The target is a DUF2958 domain-containing protein from Bacillota.

Target sequence: MKLLTKEIEEELLKYGIDGQRELVFHSKVIARYFNPYGVGTWLITGGKRLVDGDWLLFGYVSLIYNEWGYILLSELESLKLGNEIPIIERDRYLRENTTVHDECVRLGIREFEYE

Starting nanobody, numbered sequentially like the target: QVQLVESGGGLVQAGDSLRLSCAASGRSVILYNTGWFRQALGKEREFVAVIEAVDGDTYYTDSVKGRFTISRDNAKNTVYLQMNSLKPEDTAVYYCARYNGPFIEGYYDPDLYHYWGQGTQVTVSS

Structure prediction before any mutation:
């Protein structure tokens, strides 16, 4: 599944890596990526293209613990079942203008960085 | 998961140089703000230096400015602390530590850092 669409790329360029940092949990979710087979949700709120063509993303990450952090698009794309089949999917039904808070409530994710 | 392993400590004379290494496993060092802290016997852990995620800007405590240089090698997934003109007061256990997310004011506070190495001893004799 393609993780970076033209629409997502335009939104990432609009906000940049830091454009929503002060909004914290009120940040607009530009894209949600998730593992349909287990643990993992990435609520992307910003990003920028790197010189090598990869993307640096910023968002609220729910794995073993929940935290704000940077993610490389390539590290999401590298996650594969049996080293062959990409695992990570893009949420195709993301509500327009949904926030990190809204998605945390919908998904049952705690809103903590450190507690 | 992040694991940090420090190396390069030892016993040296005042005026000597040492380079400490902080080798990270797992995720790239570009994704983290990585710092060095030190703890002398009987004292609290204190900030030494930090290299910020992504842009790689560096910040130092006043007592080491001009003598210590923090840097990173993304290919080796390693952060370094080059320590020149060492003084007896630099004697301490040096810890590598990192935190995720954007660089923030308060980077000198150990409580901001959630990932720590085991430490490496630096002893500077007079």
């Amino acid at each position: 599944m393609k993780l970076l669409t033209k629409e997502i790329e335009e939104e990432l360029l609009k906000y940049g890596i830091d454009g929503q940092r002060e909004l914290v949990f009120h940040s607009k979710v530009i894209a949600r990526y998730f593992n349909p087979y287990g643990v993992g949700t990435w609520l992307i709120t910003g990003g920028k293209r790197l010189v090598d063509g990869d993307w640096l993303l910023f968002g609220y990450v729910s794995l073993i613990y929940n935290e704000w952090g940077y993610i490389l698009l390539s590290e999401l794309e590298s996650l594969k079942l049996g080293n062959e089949i990409p695992i990570i999917e893009r949420d195709r039904y993301l509500r327009e203008n949904t926030t990190v808070h809204d998605e945390c409530v919908r998904l049952g994710i705690r809103e903590f960085e450190y507690e | 998961q992040v694991q940090l392993v420090e190396s390069g400590g030892g016993l040296v004379q005042a005026g000597d140089s040492l380079r400490l290494s902080c080798a990270a496993s797992g995720r790239s060092v570009i994704l983290y703000n990585t710092g060095w802290f030190r703890q002398a016997l009987g004292k609290e852990r204190e900030f030494v230096a930090v290299i910020e995620a992504v842009d790689g800007d560096t910040y130092y405590t006043d007592s080491v400015k001009g003598r210590f240089t923090i840097s990173r090698d993304n290919a080796k997934n390693t952060v370094y602390l080059q320590m020149n003109s060492l003084k007896p007061e630099d004697t301490a256990v040096y810890y590598c530590a990192r935190y995720n997310g954007p660089f923030i004011e308060g980077y000198y506070d150990p409580d901001l850092y959630h990932y720590w190495g085991q430490g490496t001893q630096v002893t500077v004799s007079s």

All structures and effects described here are computed predictions, and real binding may differ.

## Variant 1

What does p.Val54Ala do in the nanobody's CDR2?

Predicted affinity increases greatly, and this variant becomes the incumbent. Valine packs against the target's Leu56 and Tyr70, while alanine keeps only Tyr70. The binder's Tyr115 also loses its hydrogen bond to target Tyr65, and its Asp55 comes near the like-charged target Asp18. These contacts do not explain the gain, though a smaller side chain may let the loop settle better.

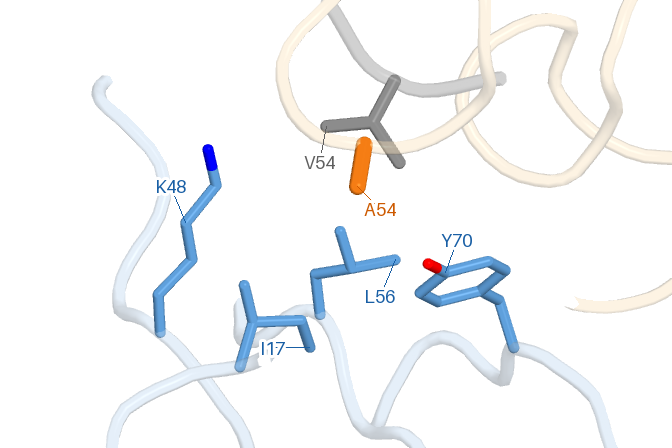
Close-up of p.Val54Ala, old side chain gray and new orange, with target Ile17, Lys48, Leu56 and Tyr70 in blue. Dashes in these pictures mark polar contacts in a single prediction; the discussion ignores those that don't recur across predictions.

## Variant 2

How does the incumbent respond to p.Asp55Glu + p.His114Asp?

The pair is predicted to stabilize the complex and is carried forward. Glu55 keeps the salt bridge to target Lys48, packs against Lys48 and Ile17, and no longer sits close to Asp18, so its extra length may place the charge better. The binder's Asn100 now hydrogen-bonds to the target's Tyr70 backbone rather than Glu67. Binder position 114 makes no lasting contact either way, but neither change is tested alone.

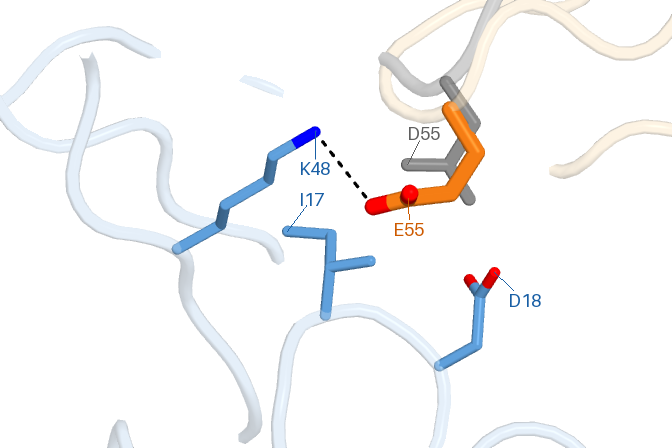
Close-up of p.Asp55Glu with target Ile17, Asp18 and Lys48.

## Variant 3

What follows when p.Phe103Tyr adds a hydroxyl in CDR3?

This variant is expected to be a weaker binder, so the incumbent stays. Phe103 hydrogen-bonds through its backbone to target Arg21, whereas tyrosine only grazes the target's Tyr114 and Glu115. With its present neighbors, the new ring seems to shift the loop away from Arg21.

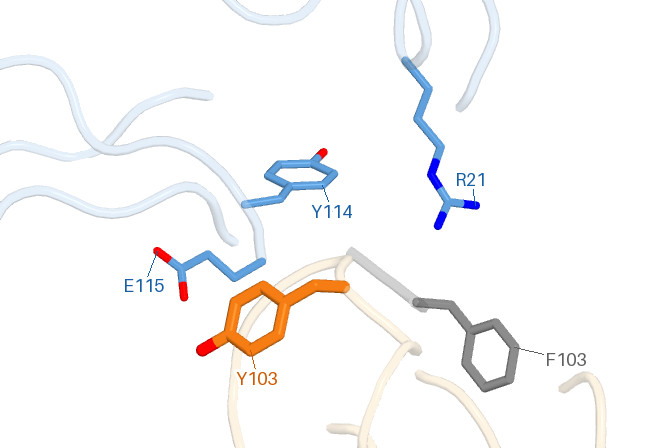
Close-up of p.Phe103Tyr with target Arg21, Tyr114 and Glu115.

## Variant 4

How does p.Ile30Leu + p.Asn100Asp fare?

Predicted affinity decreases sharply, and the pair is dropped. In the incumbent, Ile30 of CDR1 rests on target Leu56, and Asn100 of CDR3 bonds to the target's Tyr70 backbone. The variant cannot be placed reliably on the target. Leucine's different branching, or a new negative charge near target Glu67, could be responsible.

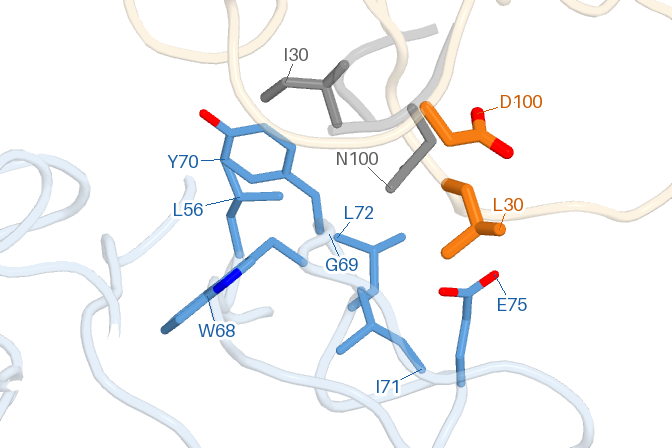
Close-up of p.Ile30Leu + p.Asn100Asp, overlaid on the earlier pose, with target Leu56, Trp68 through Leu72, and Glu75.

## Variant 5

What is the effect of p.Ala53Pro + p.Asn100Ser?

Predicted affinity hardly moves, and the incumbent remains. Proline packs against target Tyr70 as alanine does, while the shorter Ser100 gives up the bond to that residue's backbone. Either asparagine's bond is worth little or proline makes up for it.

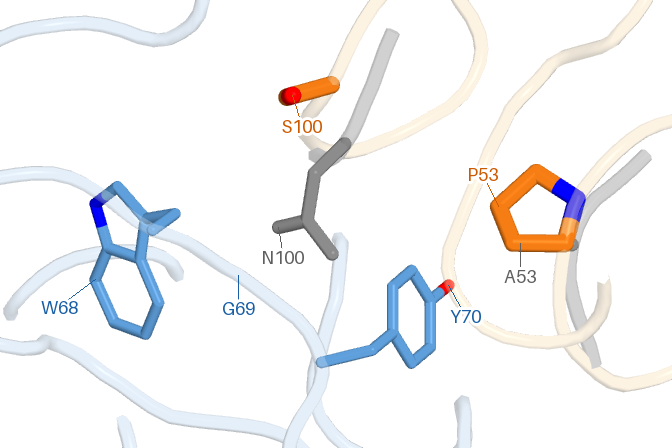
Close-up of p.Ala53Pro + p.Asn100Ser with target Trp68, Gly69 and Tyr70.

## Variant 6

What happens with p.Leu31Met + p.Asn100Val?

These changes are predicted to destabilize the complex severely and are not kept. The incumbent's Leu31 lies against the target strand at Tyr70, Ile71 and Leu72, with Asn100 bonded to the same strand. No dependable binding arrangement emerges for the variant. Flexible methionine may fit less snugly, or branched valine may sit awkwardly beside the strand.

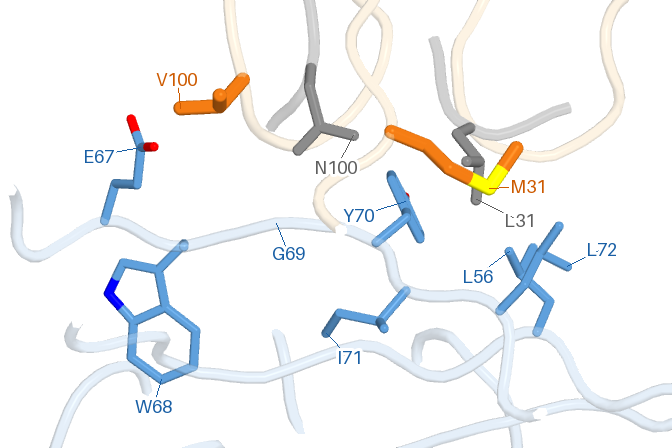
Close-up of p.Leu31Met + p.Asn100Val with target Leu56 and Glu67 through Leu72.

## Variant 7

Where does p.Phe103Thr leave the design?

It is expected to be a much weaker binder and is set aside. The backbone hydrogen bond to target Arg21 disappears, and threonine packs against target Tyr114 instead. A small polar residue probably cannot position the loop as phenylalanine does.

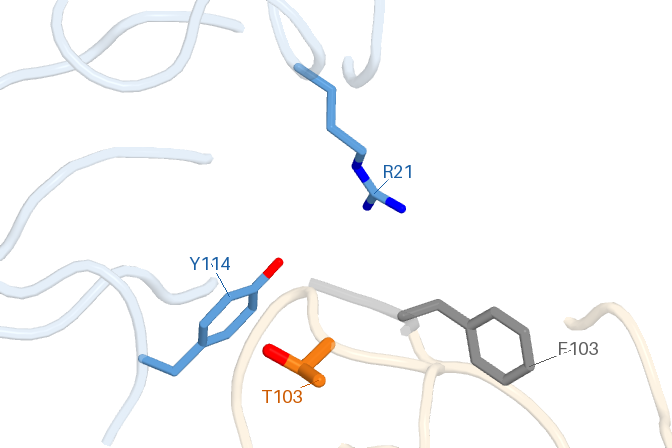
Close-up of p.Phe103Thr with target Arg21 and Tyr114.

## Variant 8

What comes of p.Ile30Leu + p.Leu31Tyr in CDR1?

A large decrease in predicted affinity leaves the incumbent in place. The original pair covers target Leu56 and Tyr70 through Leu72, but the new pair yields no trustworthy placement. This hydrophobic patch may be sensitive to shape, although the two changes cannot be judged separately.

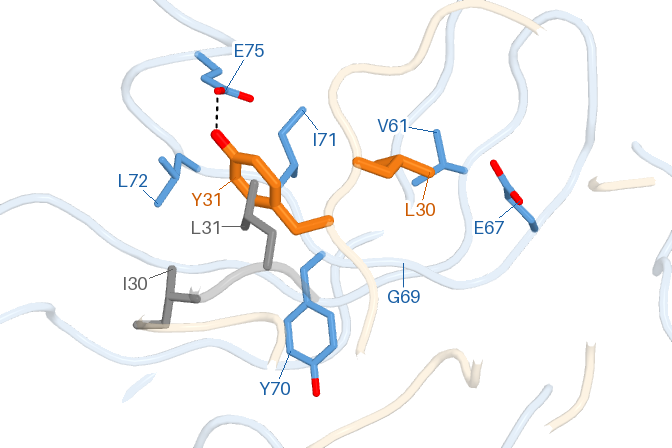
Close-up of p.Ile30Leu + p.Leu31Tyr with target Val61, Glu67, Gly69 through Leu72, and Glu75.

## Variant 9

How does p.Leu31Met + p.Gly101Leu compare with the incumbent?

The variant is expected to be a far weaker binder and is discarded. Leu31 lies along the target strand, and Gly101 brushes its Trp68, Gly69 and Tyr70; with both replaced, the way the nanobody docks is uncertain. Methionine is shared with variant 6, which casts suspicion on it without clearing Leu101.

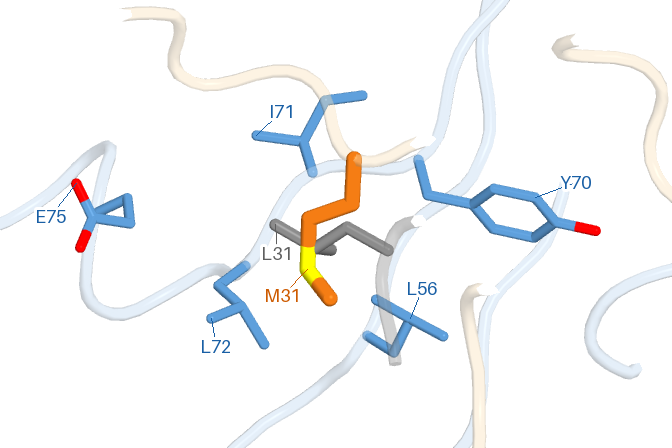
Close-up of p.Leu31Met with target Leu56, Tyr70, Ile71, Leu72 and Glu75.

## Variant 10

What does p.Gly101Asn + p.Phe103Tyr + p.Leu112Lys do to CDR3?

Together the changes are predicted to stabilize the complex, giving a new incumbent. Unlike glycine, Asn101 packs against target Trp68 and Tyr114 and hydrogen-bonds to the latter. Tyr103 bonds to the backbone of target Arg21 and nestles among Arg21, Val24, Phe58 and Trp68. Lys112 just reaches target Glu115, where leucine had no lasting contact, while the binder's Glu55 leaves target Ile17.

Since p.Phe103Tyr alone lowers predicted affinity, its partners presumably help the ring reach this pocket.

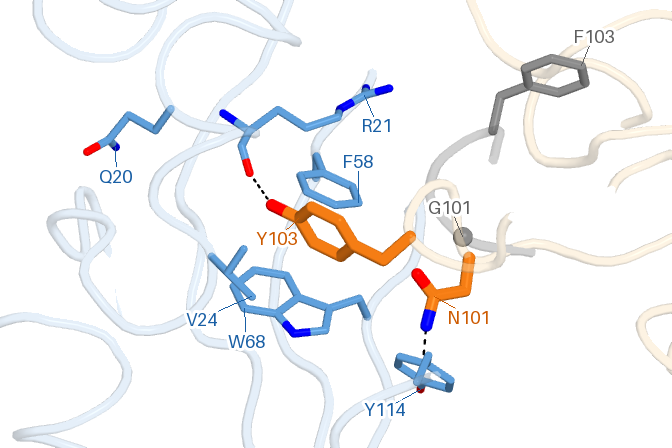
Close-up of p.Gly101Asn + p.Phe103Tyr, the old binder overlaid on the new pose, with target Gln20, Arg21, Val24, Phe58, Trp68 and Tyr114.

## Variant 11

What results from shortening a CDR2 side chain with p.Glu52Asp?

Predicted affinity decreases steeply, so Glu52 stays. It has no persistent contact with the target, yet the aspartate variant cannot be docked convincingly. The contacts offer no explanation, though an indirect effect on loop shape is possible.

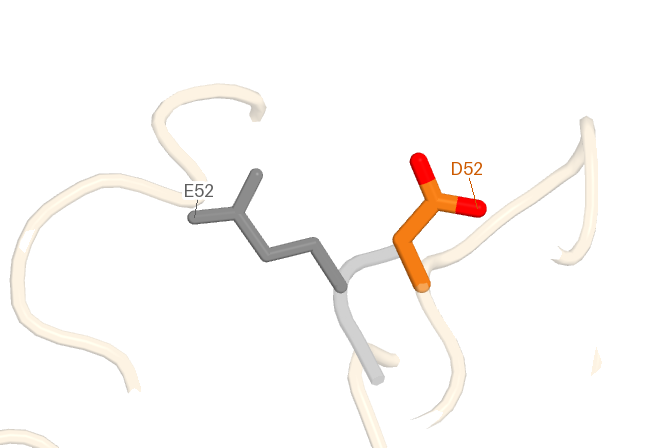
Close-up of p.Glu52Asp, with no target residue near enough to draw.

## Variant 12

How does the complex respond to p.Asn101Tyr + p.Pro102Lys + p.Tyr103His?

The trio is predicted to destabilize it and is not adopted. Tyr101 loses asparagine's hold on target Trp68 and Tyr114. Pro102 packs against target Arg21, Phe58 and Tyr70, whereas lysine only skims Tyr114. His103 is out of the pocket, faintly touching target Glu115. The loop appears to disengage as a unit, perhaps partly for want of proline's rigidity.

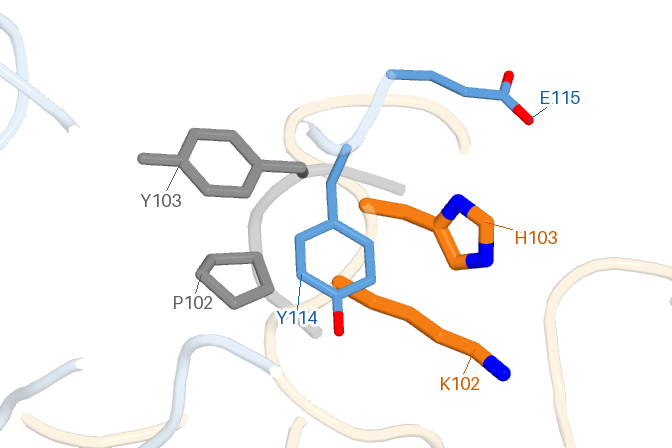
Close-up of p.Pro102Lys + p.Tyr103His, the old binder overlaid on the new pose, with target Tyr114 and Glu115.

## Variant 13

What difference does p.Tyr99Arg make in CDR3?

Predicted affinity is essentially unchanged, and the incumbent keeps Tyr99. Neither side chain holds a contact with the target. The binder's Asn101 gains packing against target Glu67, but its Asp114 approaches that same negative charge, and the effects may cancel.

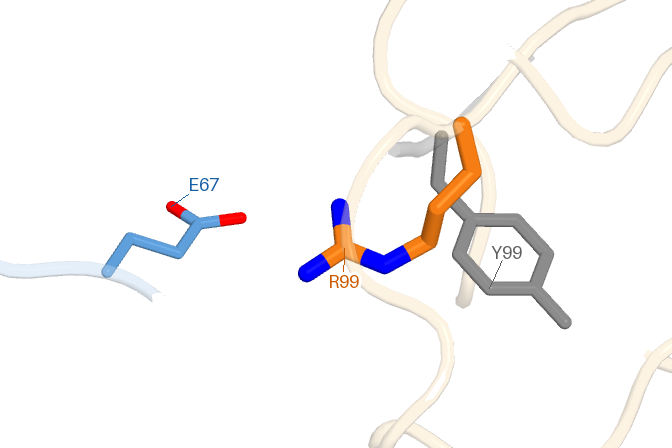
Close-up of p.Tyr99Arg with target Glu67.

## Variant 14

What is the outcome of p.Glu52Asp + p.Ile104Leu?

This variant is expected to be a weaker binder than the incumbent and is left behind. Position 52 stays clear of the target, while Leu104 loses isoleucine's packing against target Tyr114. That loss need not be the cause, since p.Glu52Asp alone gives a larger predicted drop.

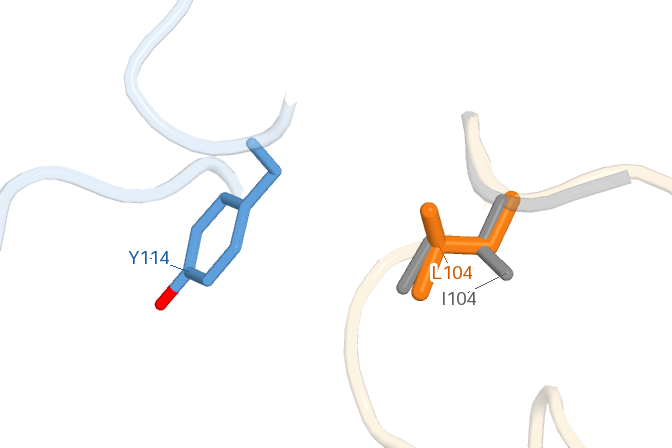
Close-up of p.Ile104Leu with target Tyr114.

## Variant 15

How does p.Asn100Tyr affect the design?

Predicted affinity increases, making this the incumbent. Asparagine packs against target Gly69 and bonds to the Tyr70 backbone; tyrosine keeps both contacts and extends over Glu67 and Trp68. Glycine's lack of a side chain plausibly leaves room for a flat ring on the strand. This seems to outweigh the loss of the binder's Leu31 contact with target Leu72 and its Asn101 hydrogen bond to target Tyr114.

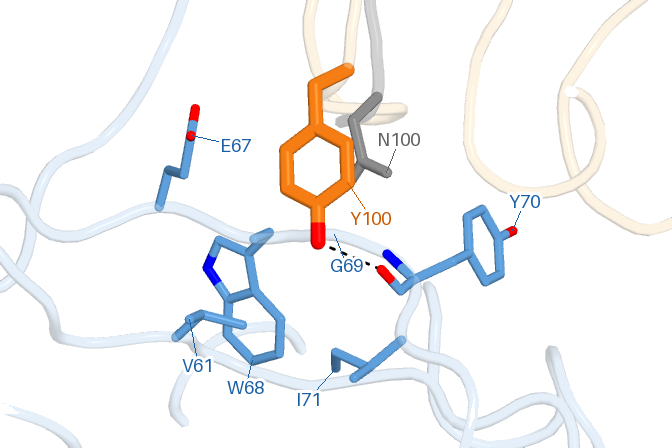
Close-up of p.Asn100Tyr with target Val61 and Glu67 through Ile71.

## Variant 16

What happens when p.Glu55Trp puts an aromatic residue in CDR2?

The change is predicted to destabilize the complex greatly and is rejected. Glu55 forms a salt bridge with target Lys48, while the tryptophan variant finds no credible docking position. Lost charge pairing, added bulk or both may account for this.

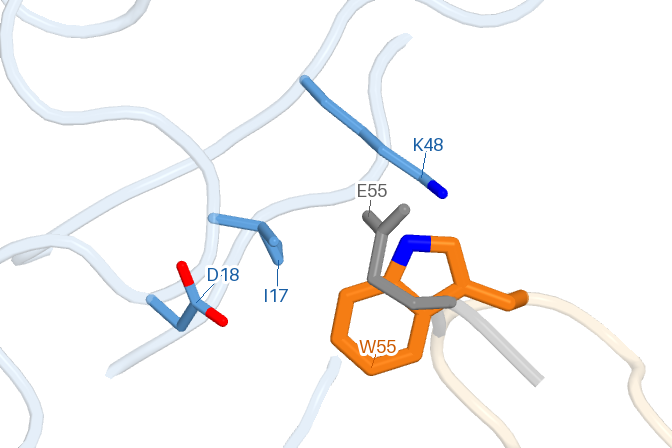
Close-up of p.Glu55Trp with target Ile17, Asp18 and Lys48.

## The resulting design

Variant 15 is the best overall, with a confidently modelled interface and far higher predicted affinity than the starting nanobody. It carries p.Val54Ala + p.Asp55Glu + p.Asn100Tyr + p.Gly101Asn + p.Phe103Tyr + p.Leu112Lys + p.His114Asp.

Its sequence: QVQLVESGGGLVQAGDSLRLSCAASGRSVILYNTGWFRQALGKEREFVAVIEAAEGDTYYTDSVKGRFTISRDNAKNTVYLQMNSLKPEDTAVYYCARYYNPYIEGYYDPDKYDYWGQGTQVTVSS

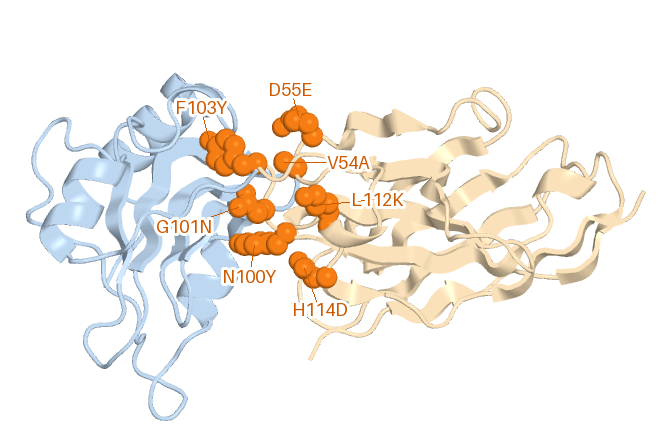
The whole final complex, target pale blue and binder pale orange, with side chains that differ from the start as orange spheres.

## What the target wants

The predictions favor a binder that surrounds the target strand at Tyr70, with Leu31, Ala53, a small residue such as alanine at 54, and tyrosine lying along the strand at 100. Beside these, the binder's Ile30 covers target Leu56.

In CDR3 they favor Asn101, Pro102 and Tyr103 as a set, engaging the target's Arg21, Val24, Phe58 and Trp68, with Asn101 and Ile104 against target Tyr114. Tyrosine at 103 is favored only in this context. The design also keeps two salt bridges, from binder Arg27 to target Glu75 and from binder Glu55 to target Lys48.

The predictions argue against tryptophan at binder position 55, threonine at 103, and shortening Glu52, even though it does not touch the target. Replacing Ile30 or Leu31, or placing aspartate or valine at 100, also looks risky, although these changes appear only in combinations.